Side-chain substitutions in a minibinder against a class I SAM-dependent methyltransferase

The target is a class I SAM-dependent methyltransferase from Lachnospiraceae: MREKTNYGNWDGKGSLLDIGCGAAALTVRCAKAFPEAEITAIDYWGAEWNYAKEQCEKNARAEGVADRISFQKGDAAKMEFADGTFDAAVSNLVFHEVRSAKDKRDVVKEALRVVKKGGVFSFQDMFSQKALYGDMDQFLRELREEGISEVHYIGNLEKKLDFIPGFVTTPWMISGMGILYGKK

The starting design is a 67-residue minibinder: SDDSDAVVVEITKLILEDFLDKNGLDDDDDDSEERREEAEELIEAVLSIVPAHLKAAREKDDDDDDD

The two are predicted to dock like this:
Amino acid sequence: MREKTNYGNWDGKGSLLDIGCGAAALTVRCAKAFPEAEITAIDYWGAEWNYAKEQCEKNARAEGVADRISFQKGDAAKMEFADGTFDAAVSNLVFHEVRSAKDKRDVVKEALRVVKKGGVFSFQDMFSQKALYGDMDQFLRELREEGISEVHYIGNLEKKLDFIPGFVTTPWMISGMGILYGKK
Amino acid sequence: SDDSDAVVVEITKLILEDFLDKNGLDDDDDDSEERREEAEELIEAVLSIVPAHLKAAREKDDDDDDD
């Protein structure tokens, strides 16, 4: 099936960007799931960024995938990649933390900028928090009008998980959880 | 394409698994097996929706030829 199918669509090979990789847990999951992919992973990491980057590299080496991952310091609101650089982009609980962007919707648009036409994306964040993203139905319409060929949203994820522990320090960190995904 | 749909499903699954790990659903809690089962139910619920959304989008594109 897979071998006869793609006209420019990503098939799990090529390049994937992990935006806000933290300690590289999602990065490593992606490298294992897509053994032919080259992965770029960015994070701001703060003042100790050399140490944080080195820990990511150690984690990837321990998991046997370091040779396909490039870790870089970067700002998700203004990445130093050209338009359409990556076949895929992922991000998990990052966009709401990007202090350099007043409007978190601009961080989503920056993430989509670096994805190729026909490329894929999936992002999880607190998208249903109107203080951060406004009306998500309206935001989806804006993305489609701006040329995103396919965008979908699944919200209210936390309502299925009554047991989410109280480690979240504010109510808005666990409310309004959703996944924004599709194809550029 | 069907191949890109499968990739969207897979990256979404990886994000959900990472989310559940980071939120302590498998930590030192005596209830960890029950929490793991609930986490898997969330993943399954989300992943049952994602393919349907992607398939509906393809069928809408096919129908546009008639307009």

The target's site combines strands bearing Val90, Val120, Ser122 and Tyr181 with helices bearing Leu26, Arg29 and Leu161, and with neighboring loops. The binder's first helix lays nonpolar side chains along this surface and forms salt bridges to target Arg29 and Lys183, while its second and third helices add further contacts. All structures here are computed models, and all outcomes are predictions drawn from them.

The first variant, I11M, is about level with the starting design by the score. In the first helix, binder Ile11 rests against target Phe34, Val90, Phe121 and Ser122. Methionine keeps these partners and adds Val120, suggesting that the pocket accepts either nonpolar shape. Isoleucine stays.

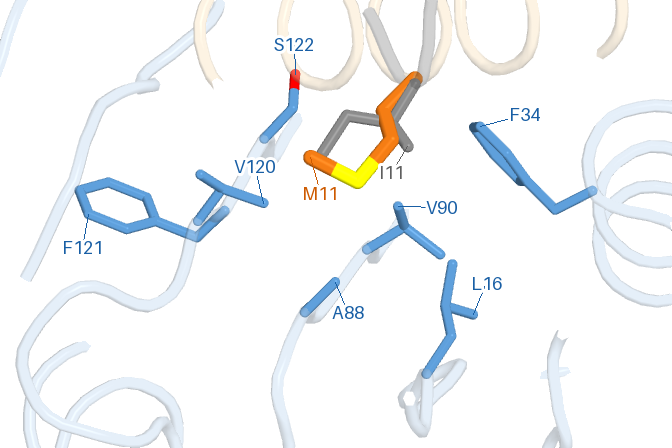
I11M beside target Phe34, Val90 and Val120, with the old side chain gray, the new one orange and target residues blue. Here and below, any dashes link polar atoms that lie close in one sampled model; some don't hold up in repeat predictions, and the text doesn't count them.

L14M/K22Y is predicted to destabilize the complex severely. In the first helix, binder Leu14 lies against target Arg29, Cys30 and Ala33, while Lys22 only grazes target Ala25 and Asn92. The variant cannot be placed reliably on the target, so neither substitution can be singled out, and both are dropped.

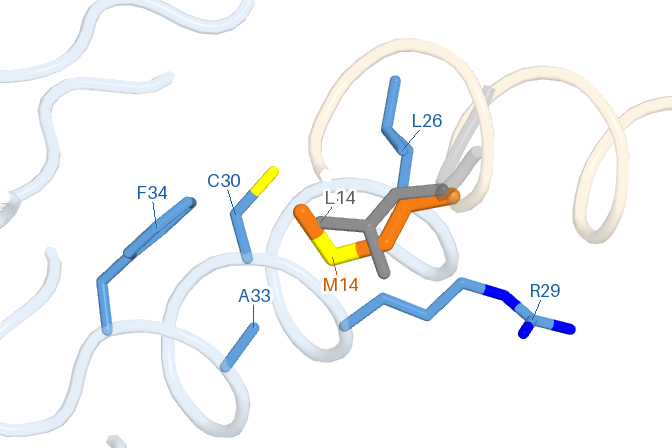
L14M with target Arg29, Cys30 and Ala33.

For I15F/I49R, the predicted effect is strongly negative. Binder Ile15 nestles among target Leu26, Val90, Asn92, Ser122 and Gln124, and Ile49 of the second helix meets target Ile154. A ring may crowd the first site, or a charge may suit the second poorly, but the model offers no dependable arrangement to tell which.

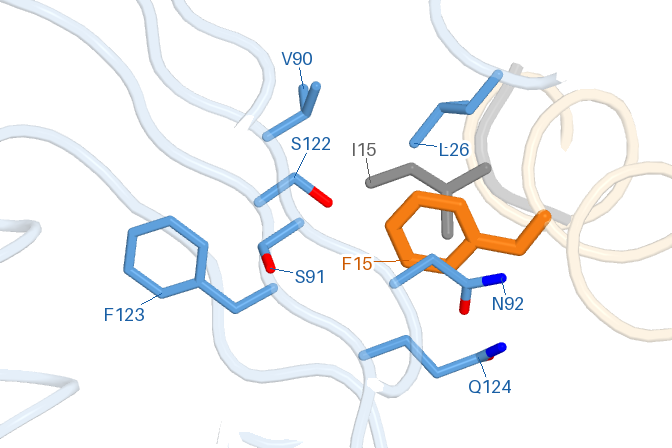
I15F among target Leu26, Val90, Asn92 and Gln124.

L20F leaves predicted binding essentially unchanged. Neither leucine nor phenylalanine at this first-helix position keeps a consistent contact with the target, so the added nonpolar surface appears to go unused.

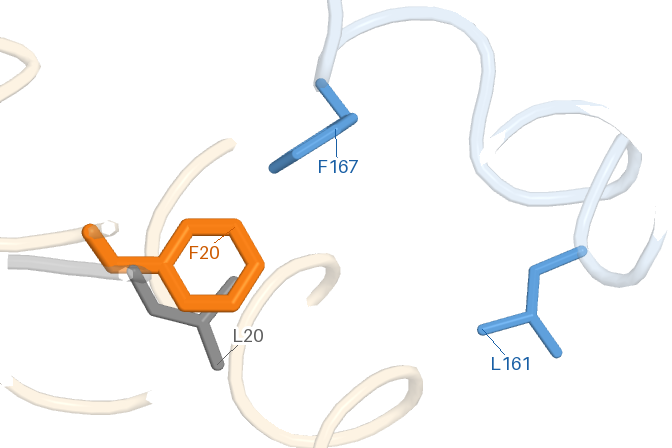
L20F with target Leu161 and Phe167.

With D18F/F19W, the predicted effect is neutral. In the first helix, binder Asp18 touches target Leu26 and hydrogen-bonds to Asn92; phenylalanine trades that bond for wider packing that includes target Ala25 and Arg29. Tryptophan in place of binder Phe19 keeps target Gln124 and Met177 but exchanges Leu93 for Leu157 and Ile174. Losses elsewhere, including the salt bridge from binder Glu17 to target Arg29, may offset the gains. The starting design remains the best so far.

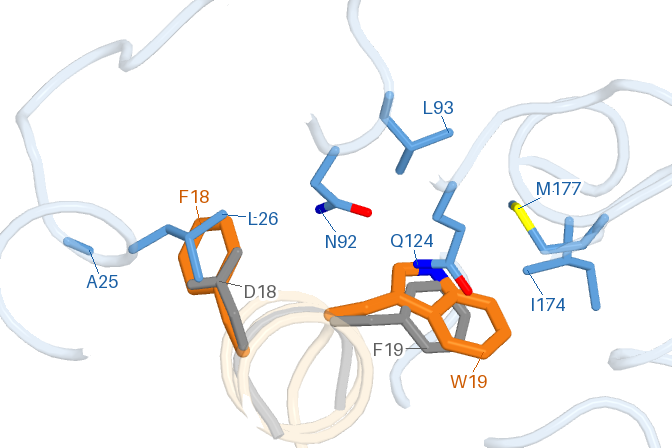
D18F/F19W with target Leu26, Asn92, Gln124 and Met177.

L25F/L42F is predicted to stabilize the complex. Binder Leu25, in a loop, has no lasting partner, whereas Phe25 reaches target Phe167. In the second helix, Leu42 meets only target Leu161, while Phe42 also covers target Leu157, Lys160 and Ile164. The rings plausibly bury more of this largely hydrophobic patch, although their separate shares are unknown. Binder His53 meanwhile lets go of target His152 and Tyr181. This becomes the best design so far, and both substitutions are carried forward.

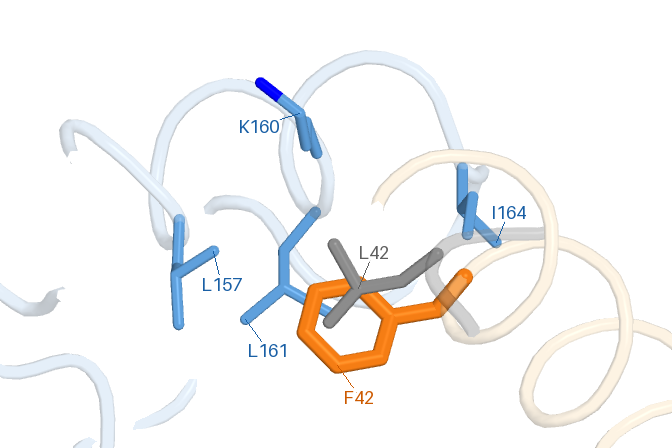
L42F with target Leu157, Lys160, Leu161 and Ile164.

Against that design, D3Q/R35Y is neither superior nor inferior by the score. Both original residues only skim the target. Gln3 in the first helix settles on target Trp10, and Tyr35 in the second on target Pro165, but binder Phe25 loses target Phe167. Contacts seem to be redistributed without net gain, and the pair is not kept.

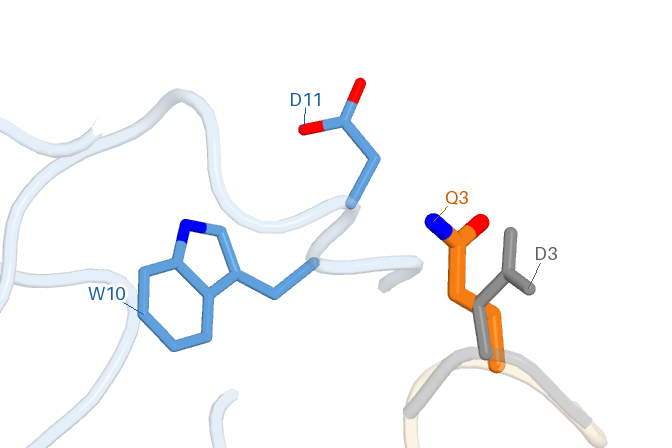
D3Q with target Trp10 and Asp11.

V8P is predicted to diminish binding sharply. Binder Val8 sits against target Val120, Tyr181 and Lys183. Proline loses the lysine contact, the binder shifts, and the hydrogen bond from its Ser4 to that lysine disappears. Lacking a backbone amide hydrogen, proline probably distorts the first helix.

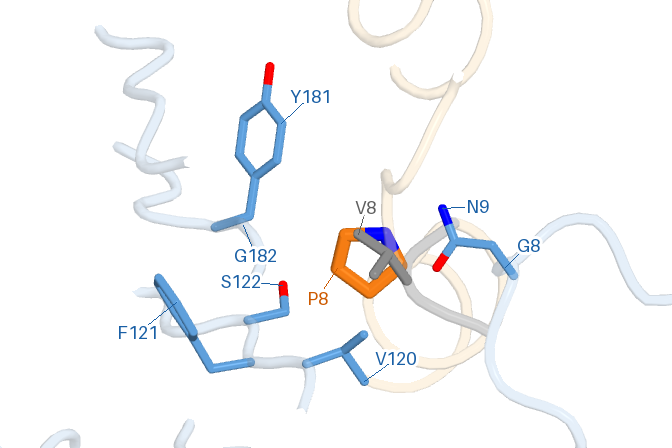
V8P with target Val120 and Tyr181.

D18N/F42W makes no appreciable difference to predicted binding. Binder Asn18 hydrogen-bonds to the backbone of target Leu26, replacing the aspartate's bond to Asn92. Binder Trp42 retains target Leu157 and Leu161 while exchanging Lys160 and Ile164 for Phe163 and Pro165. The patch apparently has room for either ring, and Asp18 and Phe42 stay.

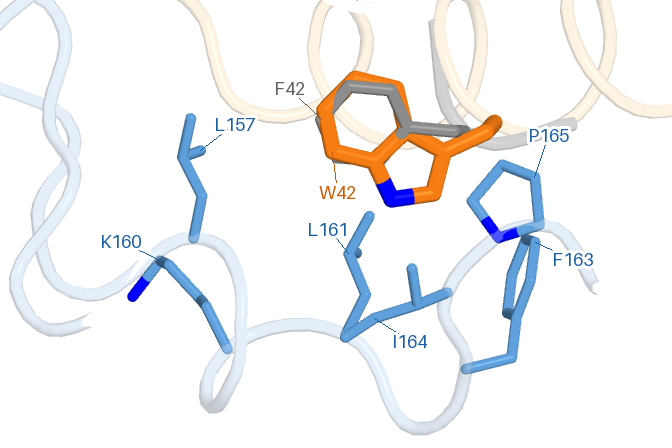
F42W with target Leu157, Leu161, Phe163 and Pro165.

The predicted effect of A45D is negligible. Binder Ala45, in the second helix, hardly reaches target Lys160, whereas aspartate forms a salt bridge with it. The cost of stripping water from the charges may cancel their attraction, and alanine is retained.

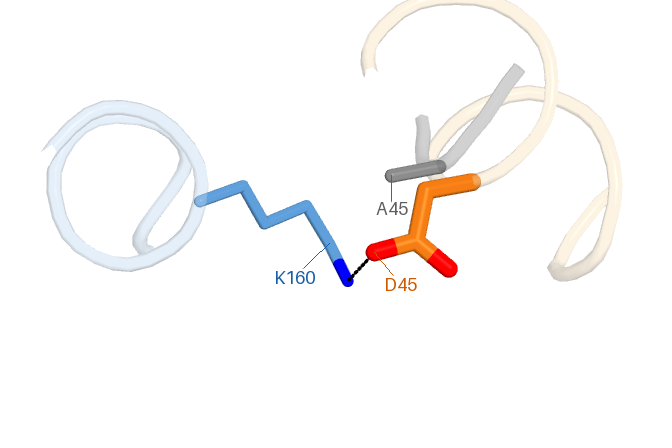
A45D with target Lys160.

V7A is predicted to boost binding. Binder Val7 contacts target Trp10, Asp11 and Phe34; alanine keeps Trp10, gives up the others and meets Val120. Binder Asp3, Ser4 and Phe25 gain packing against target Asn9, Lys183 and Ile164, respectively. Smaller and more favorable to helices than valine, alanine may let the first helix seat better. It joins Phe25 and Phe42 in the best design so far.

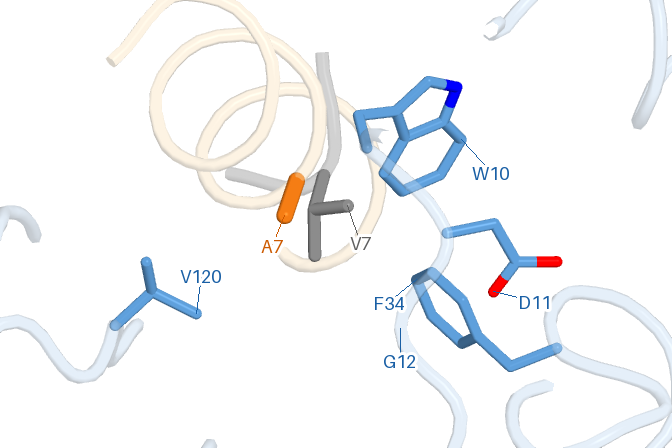
V7A with target Trp10, Asp11, Phe34 and Val120.

H53N is inferior to that design by the score. In the third helix, binder His53 now hydrogen-bonds to target Glu150. Asparagine instead touches target His152 and bonds to Tyr181, while binder Asp3 and Val8 lose target Asn9 and Gly182. The new hydrogen bond apparently fails to repay these losses.

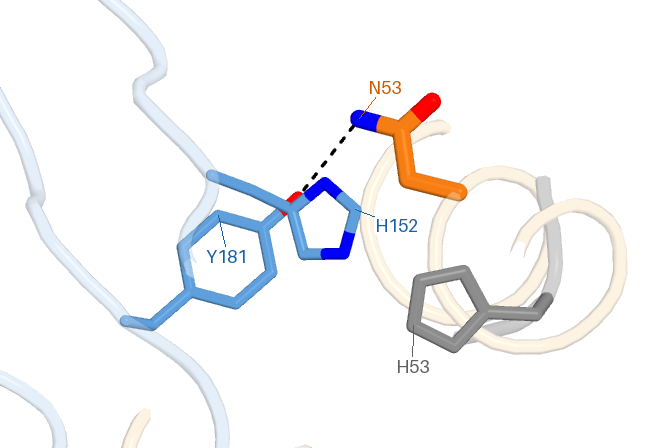
H53N with target His152 and Tyr181, the old binder laid onto the new pose.

I15S/H53K is predicted to destabilize the complex greatly. Of the target residues surrounding binder Ile15, serine keeps only Gln124, adding a backbone hydrogen bond to it. Binder Lys53 leaves target Glu150 for the backbone of Tyr153. Vacating the space beside target Leu26 and Val90 is a likely cost, though either substitution may contribute.

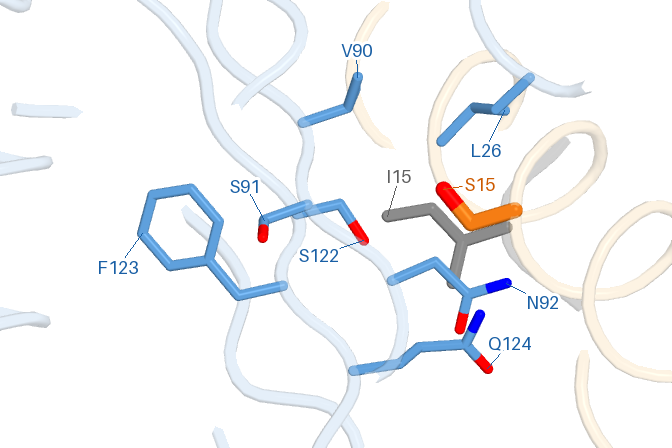
I15S with target Leu26, Val90 and Gln124.

By the score, I49E matches the best design so far. Binder Ile49 leans on target Ile154 and Lys160; glutamate preserves the former contact and makes a salt bridge with the latter. Packing lost near the start of the first helix may balance this, and the substitution is not adopted.

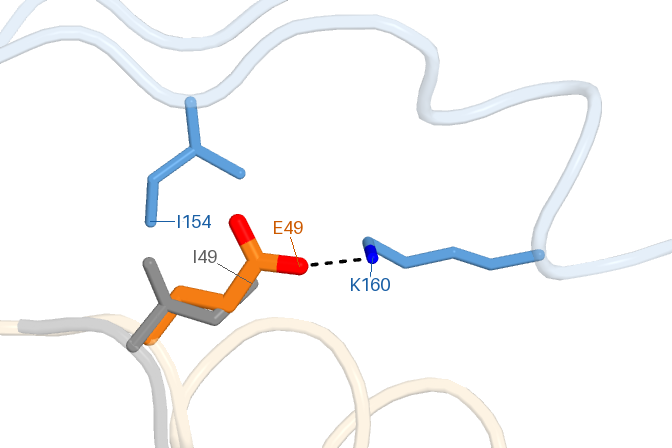
I49E with target Ile154 and Lys160.

L54I has a negative predicted effect. Binder Leu54, in the third helix, rests on target Tyr181, but isoleucine finds no persistent partner. Since the two are the same size, branching nearer the backbone probably spoils the fit against the ring.

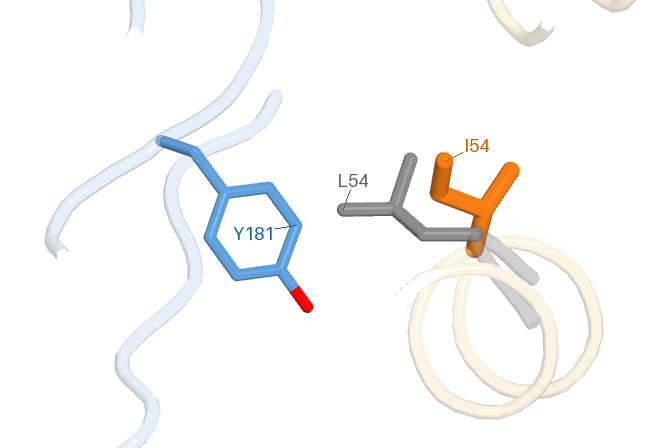
L54I with target Tyr181, the old binder superimposed on the new pose.

T12F is far inferior by the score. Midway along the first helix, binder Thr12 hydrogen-bonds to target Ser122 and touches Ile179. Phenylalanine removes the hydroxyl and is probably too bulky here, although the variant yields no trustworthy placement in which to check this.

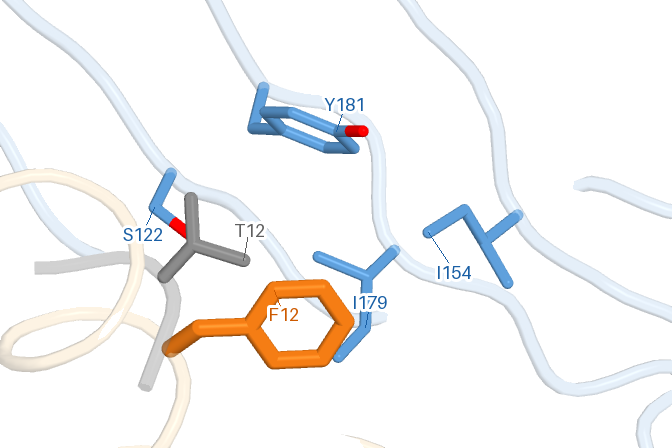
T12F with target Ser122, Ile154, Ile179 and Tyr181.

D61I is predicted to diminish binding. Binder Asp61, in the third helix, merely brushes target Asn6, Tyr7 and Trp10, and isoleucine is similarly marginal beside target Glu150. Binder Ala7 and Val8 lose some packing, but the local contacts do not explain the result.

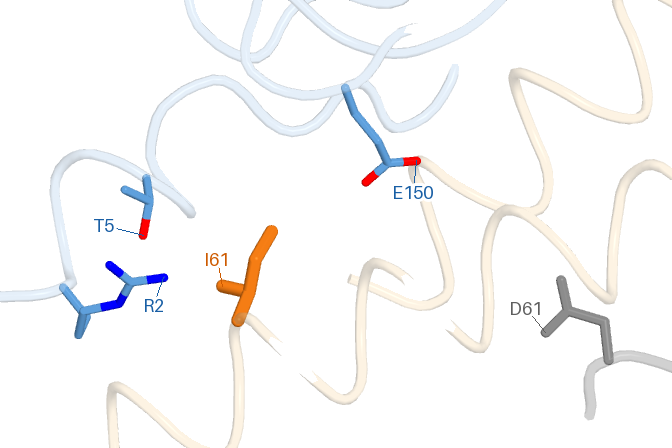
D61I with target Arg2, Thr5 and Glu150, the old binder overlaid on the new pose.

The best design overall carries V7A/L25F/L42F, has a confidently modeled interface and is far superior to the start by the score: SDDSDAAVVEITKLILEDFLDKNGFDDDDDDSEERREEAEEFIEAVLSIVPAHLKAAREKDDDDDDD

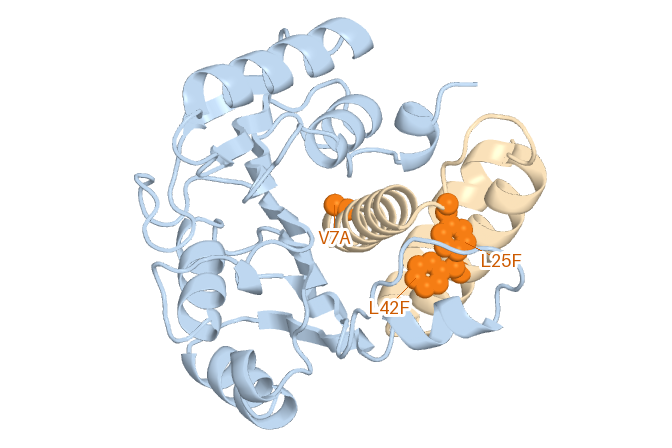
The whole final complex, with the target pale blue, the binder pale orange and the side chains changed by V7A/L25F/L42F as orange spheres.

Against this target, the predictions favor a closely seated first helix, with small Ala7, nonpolar side chains at binder positions 8, 11, 14 and 15, and an aromatic ring at 19. Compact, polar Thr12 supplies a hydrogen bond to target Ser122, and acidic binder residues pair with target Arg29 and Lys183. Phenylalanines at binder positions 25 and 42, favored as a pair, extend the interface over the patch around target Leu161, Ile164 and Phe167. In the third helix, the models prefer His53 facing target Glu150, Leu54 on target Tyr181, and aspartate over isoleucine at 61.

The predictions argue against proline at binder position 8 and a bulky ring at 12. They also suggest caution in greatly enlarging or shrinking Ile15, or in altering Leu14 and Lys22, though that evidence comes only from paired substitutions. Extra salt bridges to target Lys160, and added nonpolar bulk that never engages the target, bring no predicted advantage.